Biochemist: How does this starting antibody Fv sit on its target, a bacterial PilZ domain-containing protein?

Target: MENRRFQRMKINQMSVDISDGNGFFSGEITDVSRFGLKLDSIPLKLDDRAKHLSIVVSGRGKNFKMKARPRWTQKQTYSKNLGVEILNAPFGWTEFVMDFEPKKKDVWGTIAL

Starting design: VH: QVQLQESGPGLVKPSETLSLTCTVSGFELDIYRWHWVRQAPGKGLEWLGVIDFMGNAKYNTPFTSRLTISVDTSKNQFSLKLSSVTAADTAVYYCARAYQTAFDHWGQGTLVTVSS VL: EIVLTQSPDFQSVTPKEKVTITCRASQSISIYLHWYQQKPDQSPKLLIKHASELHSGIPSRFSGSGSGTDFTLTINSLEAEDAATYYCQQSYKYPWTFGQGTKLEIK

This is the structural model for those sequences.
């Protein structure tokens, strides 16, 4: 994403299921923010010029259904990485993502270390 | 082009239910978040609540017992019902779209007067 | 419940001067603070989103700053058309809340 106003955090143990309106695809998530996702290991056949994607993010005991807009792609030989903007983040998404945001040093120095 | 339009009765009797509908054109409701905000005459803005495309809503604390927000995706509409109204509920009611949590589109607003 | 307190409640200002309006949150809200302009009998209009991002189509004389609890809207070289009431709004957590408003008038 060209504008990185919103901090991205690396994340593991999360998977994604995606529909582009014509097919269903699976992949992984490596970075999250309040308004965005980075998706890895996405099949090349997924239409990354679709106006909207339907996404289900699963893992860590959570399941989030959302709509997203493709913003950029990075093609590899057999797969691609995909940056998407979340359009209708479900309730609970912001709280989930905030568990991974770096925090300002508090008076005791205990957070975001 | 996104447009929001509030509709409903402008006069409601005390103790009855205020009912409003927001009609959205230019977008399907499942793309963004859709809110109700009101403003009593001469007063500031008050957030009432929000609905997602699944029909889940969140309400401002004073309204949790009397406010219902609902969505009808087949008509591209979302609605507000406020029960047991009093004169304190007299206000201009706005529907609004939030994009990245900022209200970038607002309806024109509709005045609802609660009076006998 | 996050309370937003604006200052001043009212300000009468001379055209072409700089105007500063503040919004203070009762707890940290990071950058999730937005500013709106409302003229009489009109809907609010978004000016600044996420503390400092100018909304599309808004004149560059408007700017925003701050993070955490203290936020500022600045109008650099006030125009007559800027006479309005200004509101801050937080979207850090539900319930979302507005400041009480700041009314600007032109001398």
């Amino acid at each position: 994403m060209e504008n990185r106003r919103f901090q991205r955090m690396k994340i593991n143990q999360m998977s994604v299921d995606i529909s582009d309106g014509n097919g269903f695809f699976s992949g992984e998530i490596t970075d999250v923010s309040r308004f965005g996702l980075k998706l890895d290991s996405i099949p090349l056949k997924l239409d990354d010029r679709a106006k909207h994607l339907s996404i289900v993010v699963s893992g860590r005991g959570k399941n989030f259904k959302m709509k997203a807009r493709p913003r950029w792609t990075q093609k590899q030989t057999y797969s691609k990485n995909l940056g998407v903007e979340i359009l209708n983040a479900p309730f609970g998404w912001t709280e989930f993502v905030m568990d991974f945001e770096p925090k300002k040093k508090d008076v005791w120095g205990t957070i975001a270390l | 082009q996104v447009q929001l339009q509030e509709s409903g009765p402008g006069l409601v009797k005390p103790s009855e239910t205020l009912s409003l509908t927001c009609t959205v054109s230019g977008f399907e409701l499942d793309i963004y978040r859709w809110h109700w905000v009101r403003q009593a005459p001469g007063k500031g803005l008050e957030w009432l609540g929000v609905i997602d495309f699944m029909g889940n809503a969140k309400y401002n604390t004073p309204f949790t017992s009397r406010l219902t927000i609902s969505v009808d995706t087949s008509k591209n509409q979302f609605s507000l019902k406020l029960s047991s109204v009093t004169a304190a509920d007299t206000a201009v009611y706005y529907c609004a779209r939030a994009y990245q949590t900022a209200f970038d589109h607002w309806g024109q607003g509709t005045l609802v007067t609660v009076s006998s | 419940e996050i309370v937003l307190t604006q200052s001043p409640d009212f300000q009468s200002v001379t055209p072409k001067e700089k105007v500063t309006i503040t919004c203070r949150a009762s707890q940290s809200i990071s950058i999730y603070l937005h500013w709106y302009q409302q003229k009489p009998d009109q809907s609010p209009k978004l000016l600044i989103k996420h503390a400092s991002e100018l909304h599309s189509g808004i004149p560059s004389r408007f700017s925003g700053s701050g993070s955490g609890t203290d936020f500022t809207l600045t109008i650099n070289s006030l125009e007559a058309e800027d006479a309005a009431t200004y509101y801050c709004q937080q979207s850090y957590k539900y319930p979302w809340t507005f400041g009480q408003g700041t009314k600007l008038e032109i001398k």

Structural biologist: Every structure and outcome here is computed from a model of the interface, not measured. Numbering runs sequentially along each chain. Heavy-chain Val50, Asp52, Asn56 and Lys58 gather around target Phe91, together with light-chain Tyr94. CDR-H1 hydrogen-bonds to target Asn88 and Ala89, and CDR-H3 to target Glu85. The light chain also covers target Arg5, Phe6, Arg34 and Phe35. This design is our first incumbent, the one to beat.

Biochemist: Does heavy-chain Tyr99→Glu + light-chain Tyr32→Phe make it a weaker binder?

Structural biologist: Yes, predicted binding is weaker. In CDR-H3, Tyr99 lies against target Glu85 and hydrogen-bonds to it, while Tyr32 in CDR-L1 touches target Phe6, Arg34 and Phe35. The variant cannot be placed reliably. Repulsion between the new glutamate and target Glu85 is plausible, but this round doesn't separate the replacements.

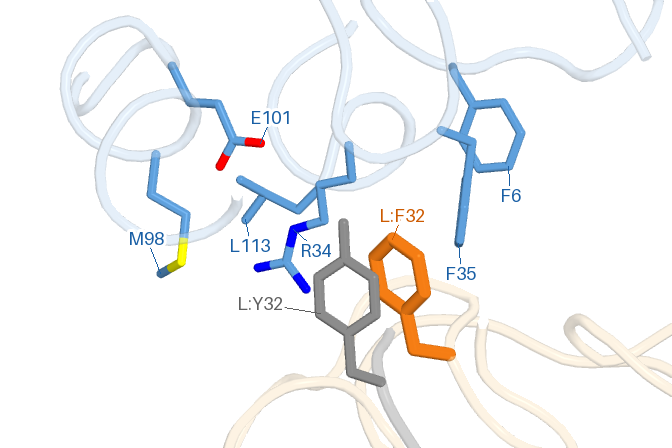
Light-chain Tyr32→Phe is shown with the old side chain gray, the new one orange, and target residues, including Phe6, Arg34 and Phe35, blue. The close-ups each come from a single predicted structure, whose polar contacts are dashed; a bond that most other predictions lack is treated as absent in the text.

Biochemist: Which binds more tightly, heavy-chain Asp30→Thr + Phe53→Lys or the incumbent?

Structural biologist: The incumbent, by a large predicted margin. Asp30 in CDR-H1 makes a salt bridge with target Lys67 and a backbone hydrogen bond with target Asn88, which Phe53 in CDR-H2 also touches. The variant has no dependable pose. Removing an acid and adding a lysine near the target's lysines may be electrostatically costly.

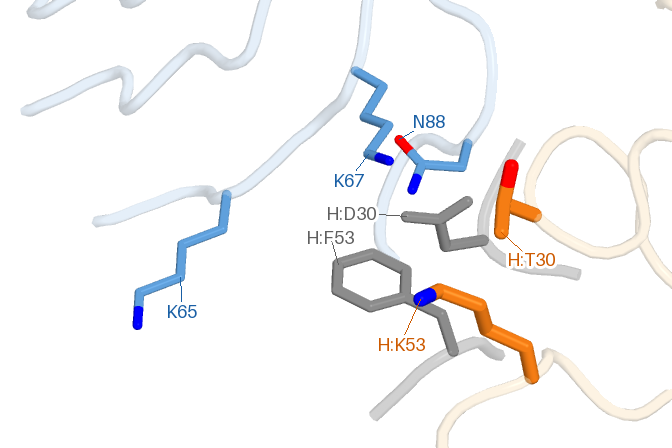
Heavy-chain Asp30→Thr + Phe53→Lys is shown with target Lys65, Lys67 and Asn88.

Biochemist: Does heavy-chain Val50→Trp + Phe53→Trp compromise recognition?

Structural biologist: Yes, predicted recognition suffers badly, so the starting design stays. These CDR-H2 positions originally meet target Phe91 and Asn88, respectively. Two bulky indoles may crowd that surface, though the variant's placement is too uncertain to show it.

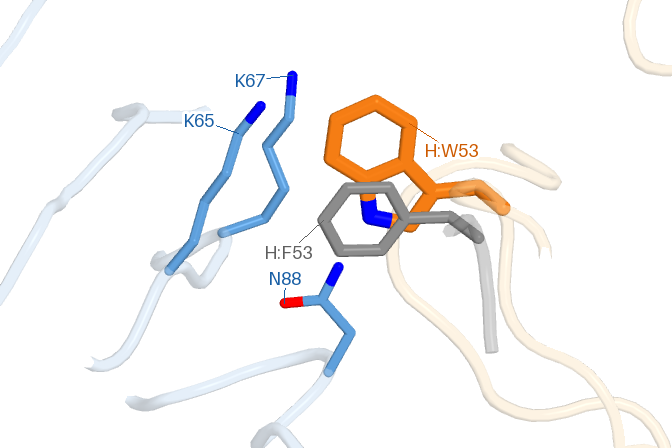
Heavy-chain Phe53→Trp is laid onto the earlier design's pose, beside target Lys65, Lys67 and Asn88.

Biochemist: Does heavy-chain Thr101→Asp + light-chain Ser91→Thr weaken binding?

Structural biologist: No, predicted binding is stronger, and both replacements carry forward. Asp101 in CDR-H3 keeps threonine's contact with target Phe35. In CDR-L3, Thr91 only grazes target Arg34, where serine had a backbone hydrogen bond. However, that arginine gains hydrogen bonds with light-chain Tyr32 and, through backbone, light-chain Tyr92, while Tyr32 leaves target Phe35. Those bonds and an acid near the arginine may help, but neither replacement can be credited alone.

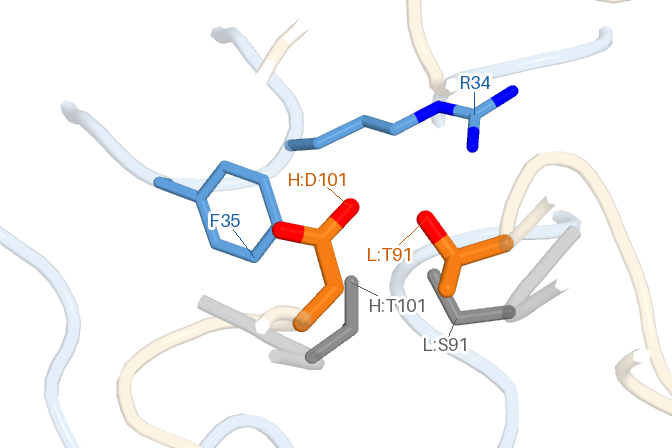
Heavy-chain Thr101→Asp + light-chain Ser91→Thr is shown with target Arg34 and Phe35.

Biochemist: Compare heavy-chain Arg33→Asn + light-chain Glu53→Trp with the incumbent. Which holds the target more tightly?

Structural biologist: The variant is predicted to, and it becomes the incumbent. Asn33 in CDR-H1 preserves the hydrogen bond to the backbone of target Ala89 and rests against Asn88 instead of Phe91. In CDR-L2, Trp53 trades a salt bridge with target Arg5 for packing, which suits an aromatic ring beside arginine. Heavy-chain Tyr32, Met54 and Tyr99 gain contacts with target Leu87, Lys65 and Arg69, respectively, while heavy-chain Asp52 loses target Phe91. The benefit may come from this wider adjustment.

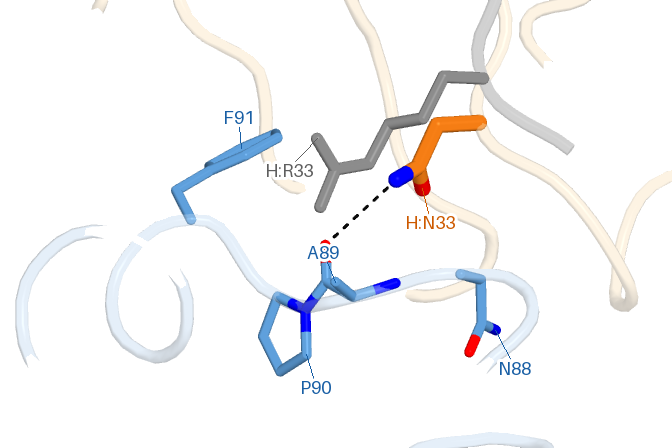
Heavy-chain Arg33→Asn is shown with target Asn88, Ala89, Pro90 and Phe91.

Biochemist: Does light-chain Ser28→Tyr + Tyr32→Trp impair recognition?

Structural biologist: No, predicted recognition is about the same, so the incumbent stays. Within CDR-L1, position 28 goes from no stable contact to brushing target Leu113, and Trp32 adds target Phe35 to Phe6 and Arg34. Target Arg34 gains a salt bridge with heavy-chain Asp101 but loses its backbone hydrogen bond with light-chain Tyr92, so the changes may cancel.

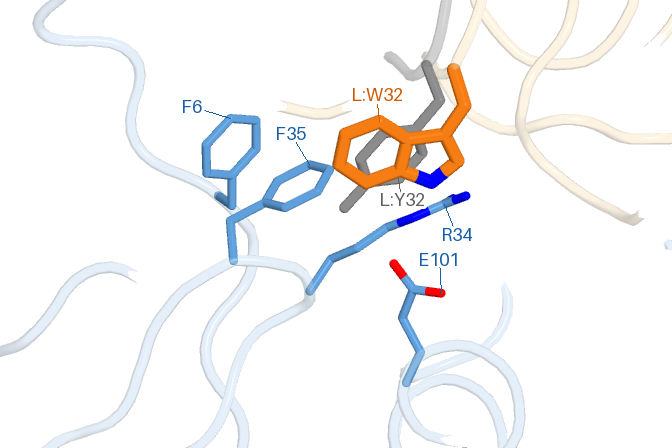
Light-chain Tyr32→Trp is shown with target Phe6, Arg34, Phe35 and Glu101.

Biochemist: Does light-chain Tyr92→Phe make a weaker binder?

Structural biologist: No, computed binding is essentially unchanged, and tyrosine stays. This CDR-L3 ring still lies against target Met98. Its backbone hydrogen bond with target Arg34 disappears, while light-chain His50 picks up target Phe35. The hydroxyl itself seems dispensable.

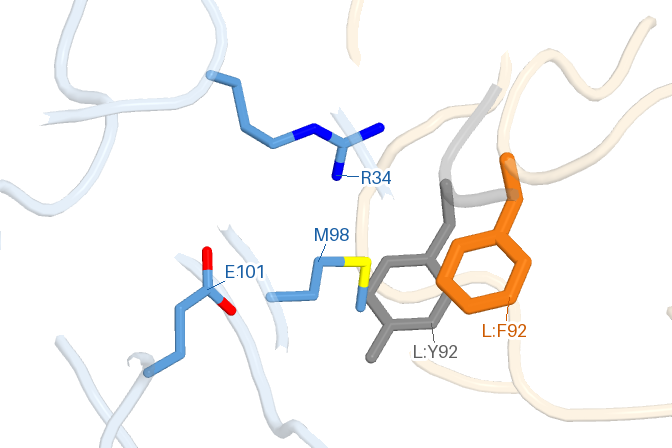
Light-chain Tyr92→Phe is shown with target Arg34, Met98 and Glu101.

Biochemist: Between light-chain Tyr32→Phe + Trp53→Gln and the incumbent, which binds more tightly?

Structural biologist: Neither; they look equivalent in the predictions, so nothing carries forward. Phe32 still meets target Phe6 and Arg34, Gln53 only skims target Arg5, and heavy-chain Asp101 gains a salt bridge with target Arg34. Tryptophan therefore seems optional at light-chain 53. Tolerance of Phe32 also points toward heavy-chain Tyr99→Glu as the first round's problem, although the backgrounds differ.

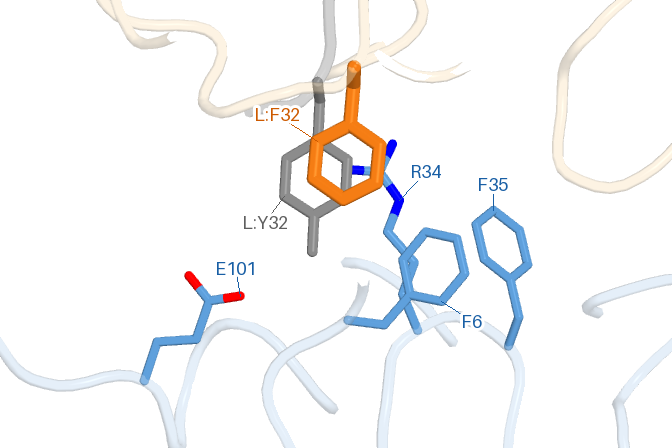
Light-chain Tyr32→Phe is shown with target Phe6, Arg34, Phe35 and Glu101.

Biochemist: Does light-chain Trp53→Tyr compromise recognition?

Structural biologist: No, modelled recognition is unaffected, and tryptophan remains. Tyrosine rests against target Arg5 too, and light-chain His50 joins it there. The smaller ring apparently serves about as well.

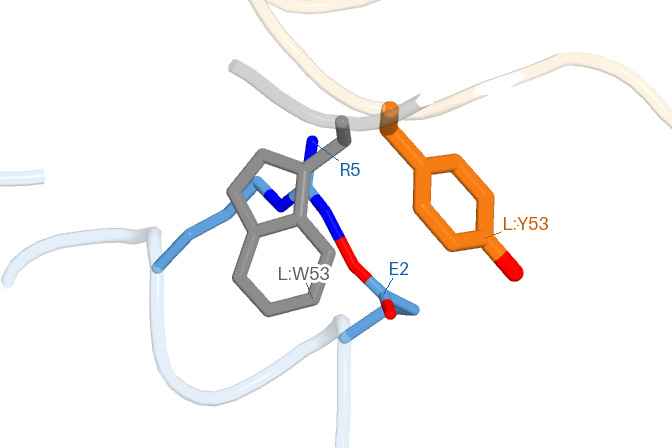
Light-chain Trp53→Tyr is shown with target Glu2 and Arg5.

Biochemist: Is binding weaker with light-chain Ser28→Gln?

Structural biologist: No, it is predicted to be much the same, so serine stays. Serine has no lasting target contact, and glutamine just reaches target Lys104. As with tyrosine earlier, this position seems too peripheral to matter much.

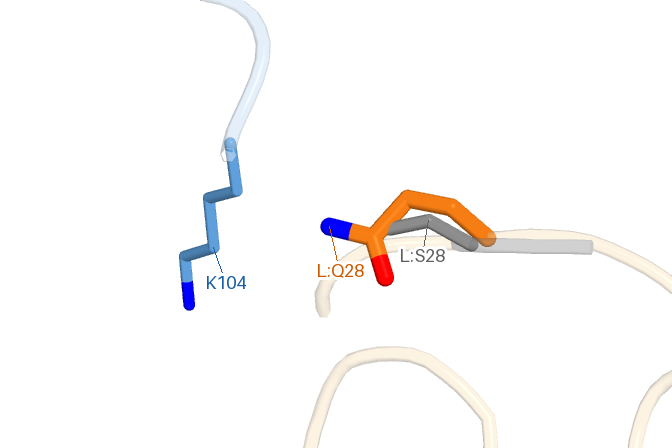
Light-chain Ser28→Gln is shown with target Lys104.

Biochemist: Which is the tighter binder, heavy-chain Met54→Gln or the incumbent?

Structural biologist: Neither is predicted to lead, and the incumbent holds. Both flexible side chains lie against target Lys65 from CDR-H2, so similar reach may be enough. Heavy-chain Asp52 gains contact with target Phe91, and light-chain His50 and Tyr92 with target Phe35 and Arg34, without evident benefit.

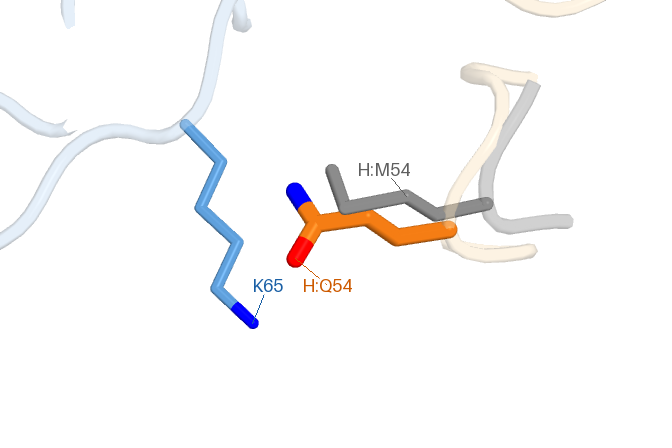
Heavy-chain Met54→Gln is shown with target Lys65.

Biochemist: Does light-chain Tyr32→Trp alone harm recognition?

Structural biologist: No, predicted recognition is about level, and tyrosine is retained. The indole again adds target Phe35 to Phe6 and Arg34, and heavy-chain Asp101 again pairs with target Arg34. This patch seems to accept different aromatic rings without rewarding extra size.

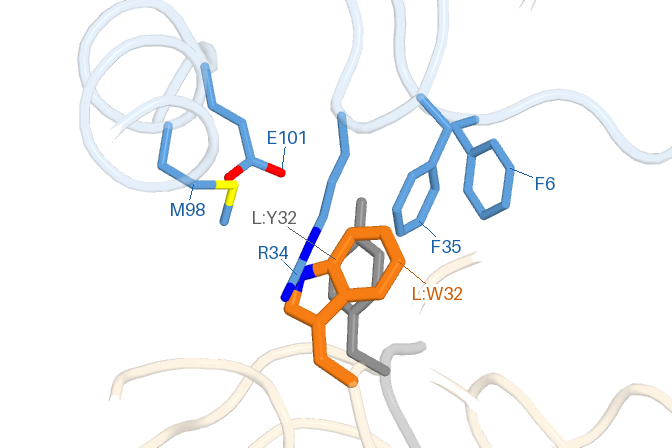
Light-chain Tyr32→Trp is shown with target Phe6, Arg34, Phe35, Met98 and Glu101.

Biochemist: Does heavy-chain Asp30→Glu + Gln100→Ile weaken binding?

Structural biologist: Yes, predicted binding is weaker, and the pair is dropped. Glu30 keeps the backbone hydrogen bond with target Asn88 and adds a salt bridge to target Lys67, which Asp30 lacks in this incumbent. In CDR-H3, Ile100 touches target Phe35 and Glu85 but loses glutamine's hydrogen bond to Glu85 and contact with Phe6. Some packing appears elsewhere, while light-chain Thr91 loses a backbone hydrogen bond it makes with target Arg34 in the incumbent. A nonpolar group against a carboxylate is a plausible cost, though this round doesn't isolate it.

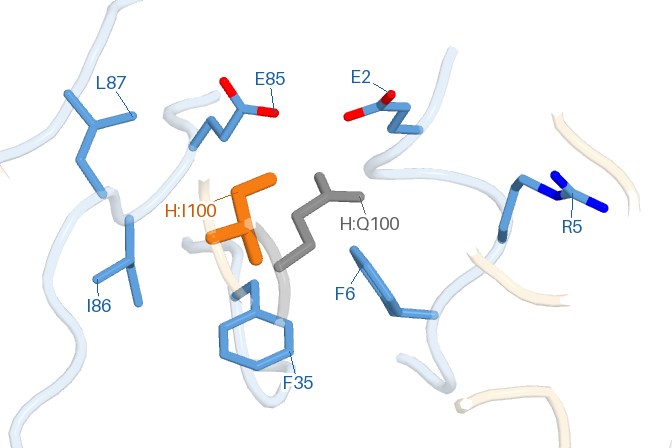
Heavy-chain Gln100→Ile is shown with target residues including Phe6, Phe35 and Glu85.

Biochemist: Compare heavy-chain Ile31→Leu with the incumbent. Which binds more tightly?

Structural biologist: The variant is predicted to, and it takes over as incumbent. This CDR-H1 residue keeps target His52 and exchanges Leu87 for Lys67, while light-chain Ser52 gains a hydrogen bond to target Arg5. Branching farther from the backbone may let leucine fit better, although the contacts don't settle why.

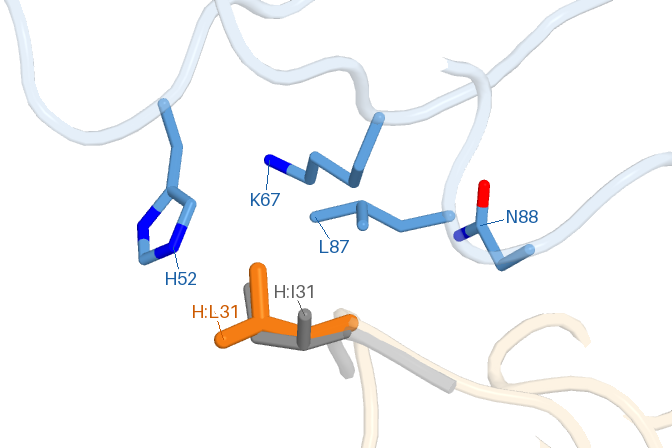
Heavy-chain Ile31→Leu is shown with target His52, Lys67, Leu87 and Asn88.

Biochemist: Does light-chain Thr91→Glu + Tyr92→Asp compromise recognition?

Structural biologist: Yes, predicted recognition is far worse, so the incumbent stands. Both new acids form salt bridges with target Arg34, as does heavy-chain Asp101. Light-chain 91 keeps its backbone hydrogen bond to that arginine, but 92 loses its own, along with the ring's packing against target Arg34 and Met98. The bridges probably cannot repay the lost packing and the cost of clustering acids and stripping away their water.

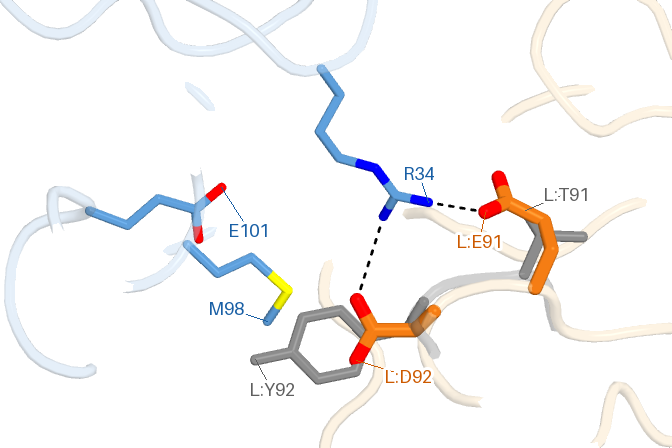
Light-chain Thr91→Glu + Tyr92→Asp is shown with target Arg34, Met98 and Glu101.

Biochemist: Which design comes out best overall?

Structural biologist: The one with heavy-chain Ile31→Leu + Arg33→Asn + Thr101→Asp and light-chain Glu53→Trp + Ser91→Thr. Its predicted binding is far better than the starting design's, with moderate confidence in the interface.

Its sequence: VH: QVQLQESGPGLVKPSETLSLTCTVSGFELDLYNWHWVRQAPGKGLEWLGVIDFMGNAKYNTPFTSRLTISVDTSKNQFSLKLSSVTAADTAVYYCARAYQDAFDHWGQGTLVTVSS VL: EIVLTQSPDFQSVTPKEKVTITCRASQSISIYLHWYQQKPDQSPKLLIKHASWLHSGIPSRFSGSGSGTDFTLTINSLEAEDAATYYCQQTYKYPWTFGQGTKLEIK

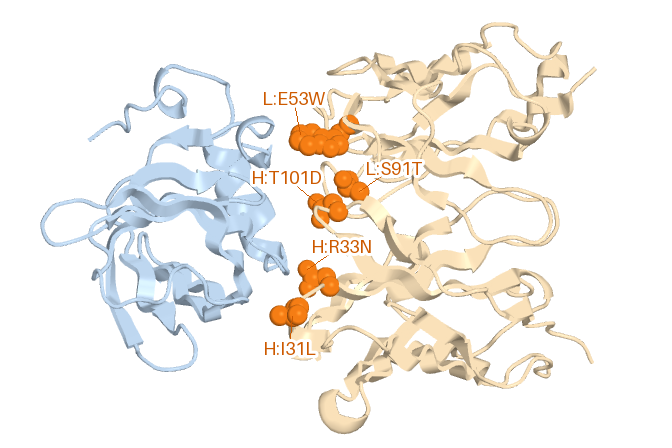
The whole final complex is shown with the target pale blue, the binder pale orange, and side chains that differ from the start as orange spheres.

Biochemist: So what does this target want from a binder?

Structural biologist: On the heavy chain, the predictions favor an acid at 30 near target Lys67, leucine at 31 against target His52 and Lys67, and hydrogen-bond donors at 99 and 100 for target Glu85. Heavy-chain Asn33, at the backbone of target Ala89, and Asp101, beside target Phe35, are favored too, though each arrives with a partner. Heavy-chain Val50, Asn56 and Lys58, with light-chain Tyr94, surround target Phe91.

On the light chain, they favor aromatic rings at 32, against target Phe6 and Arg34, and at 92, against target Met98, with a small polar residue at 91. Light-chain 28 and 53 and heavy-chain 54 look permissive.

The warnings all come from paired replacements. The predictions disfavor tryptophans at both heavy-chain 50 and 53, a more positive surface facing target Lys65 and Lys67, loss of the donors to target Glu85, and acids crowded around target Arg34 at the expense of aromatic packing.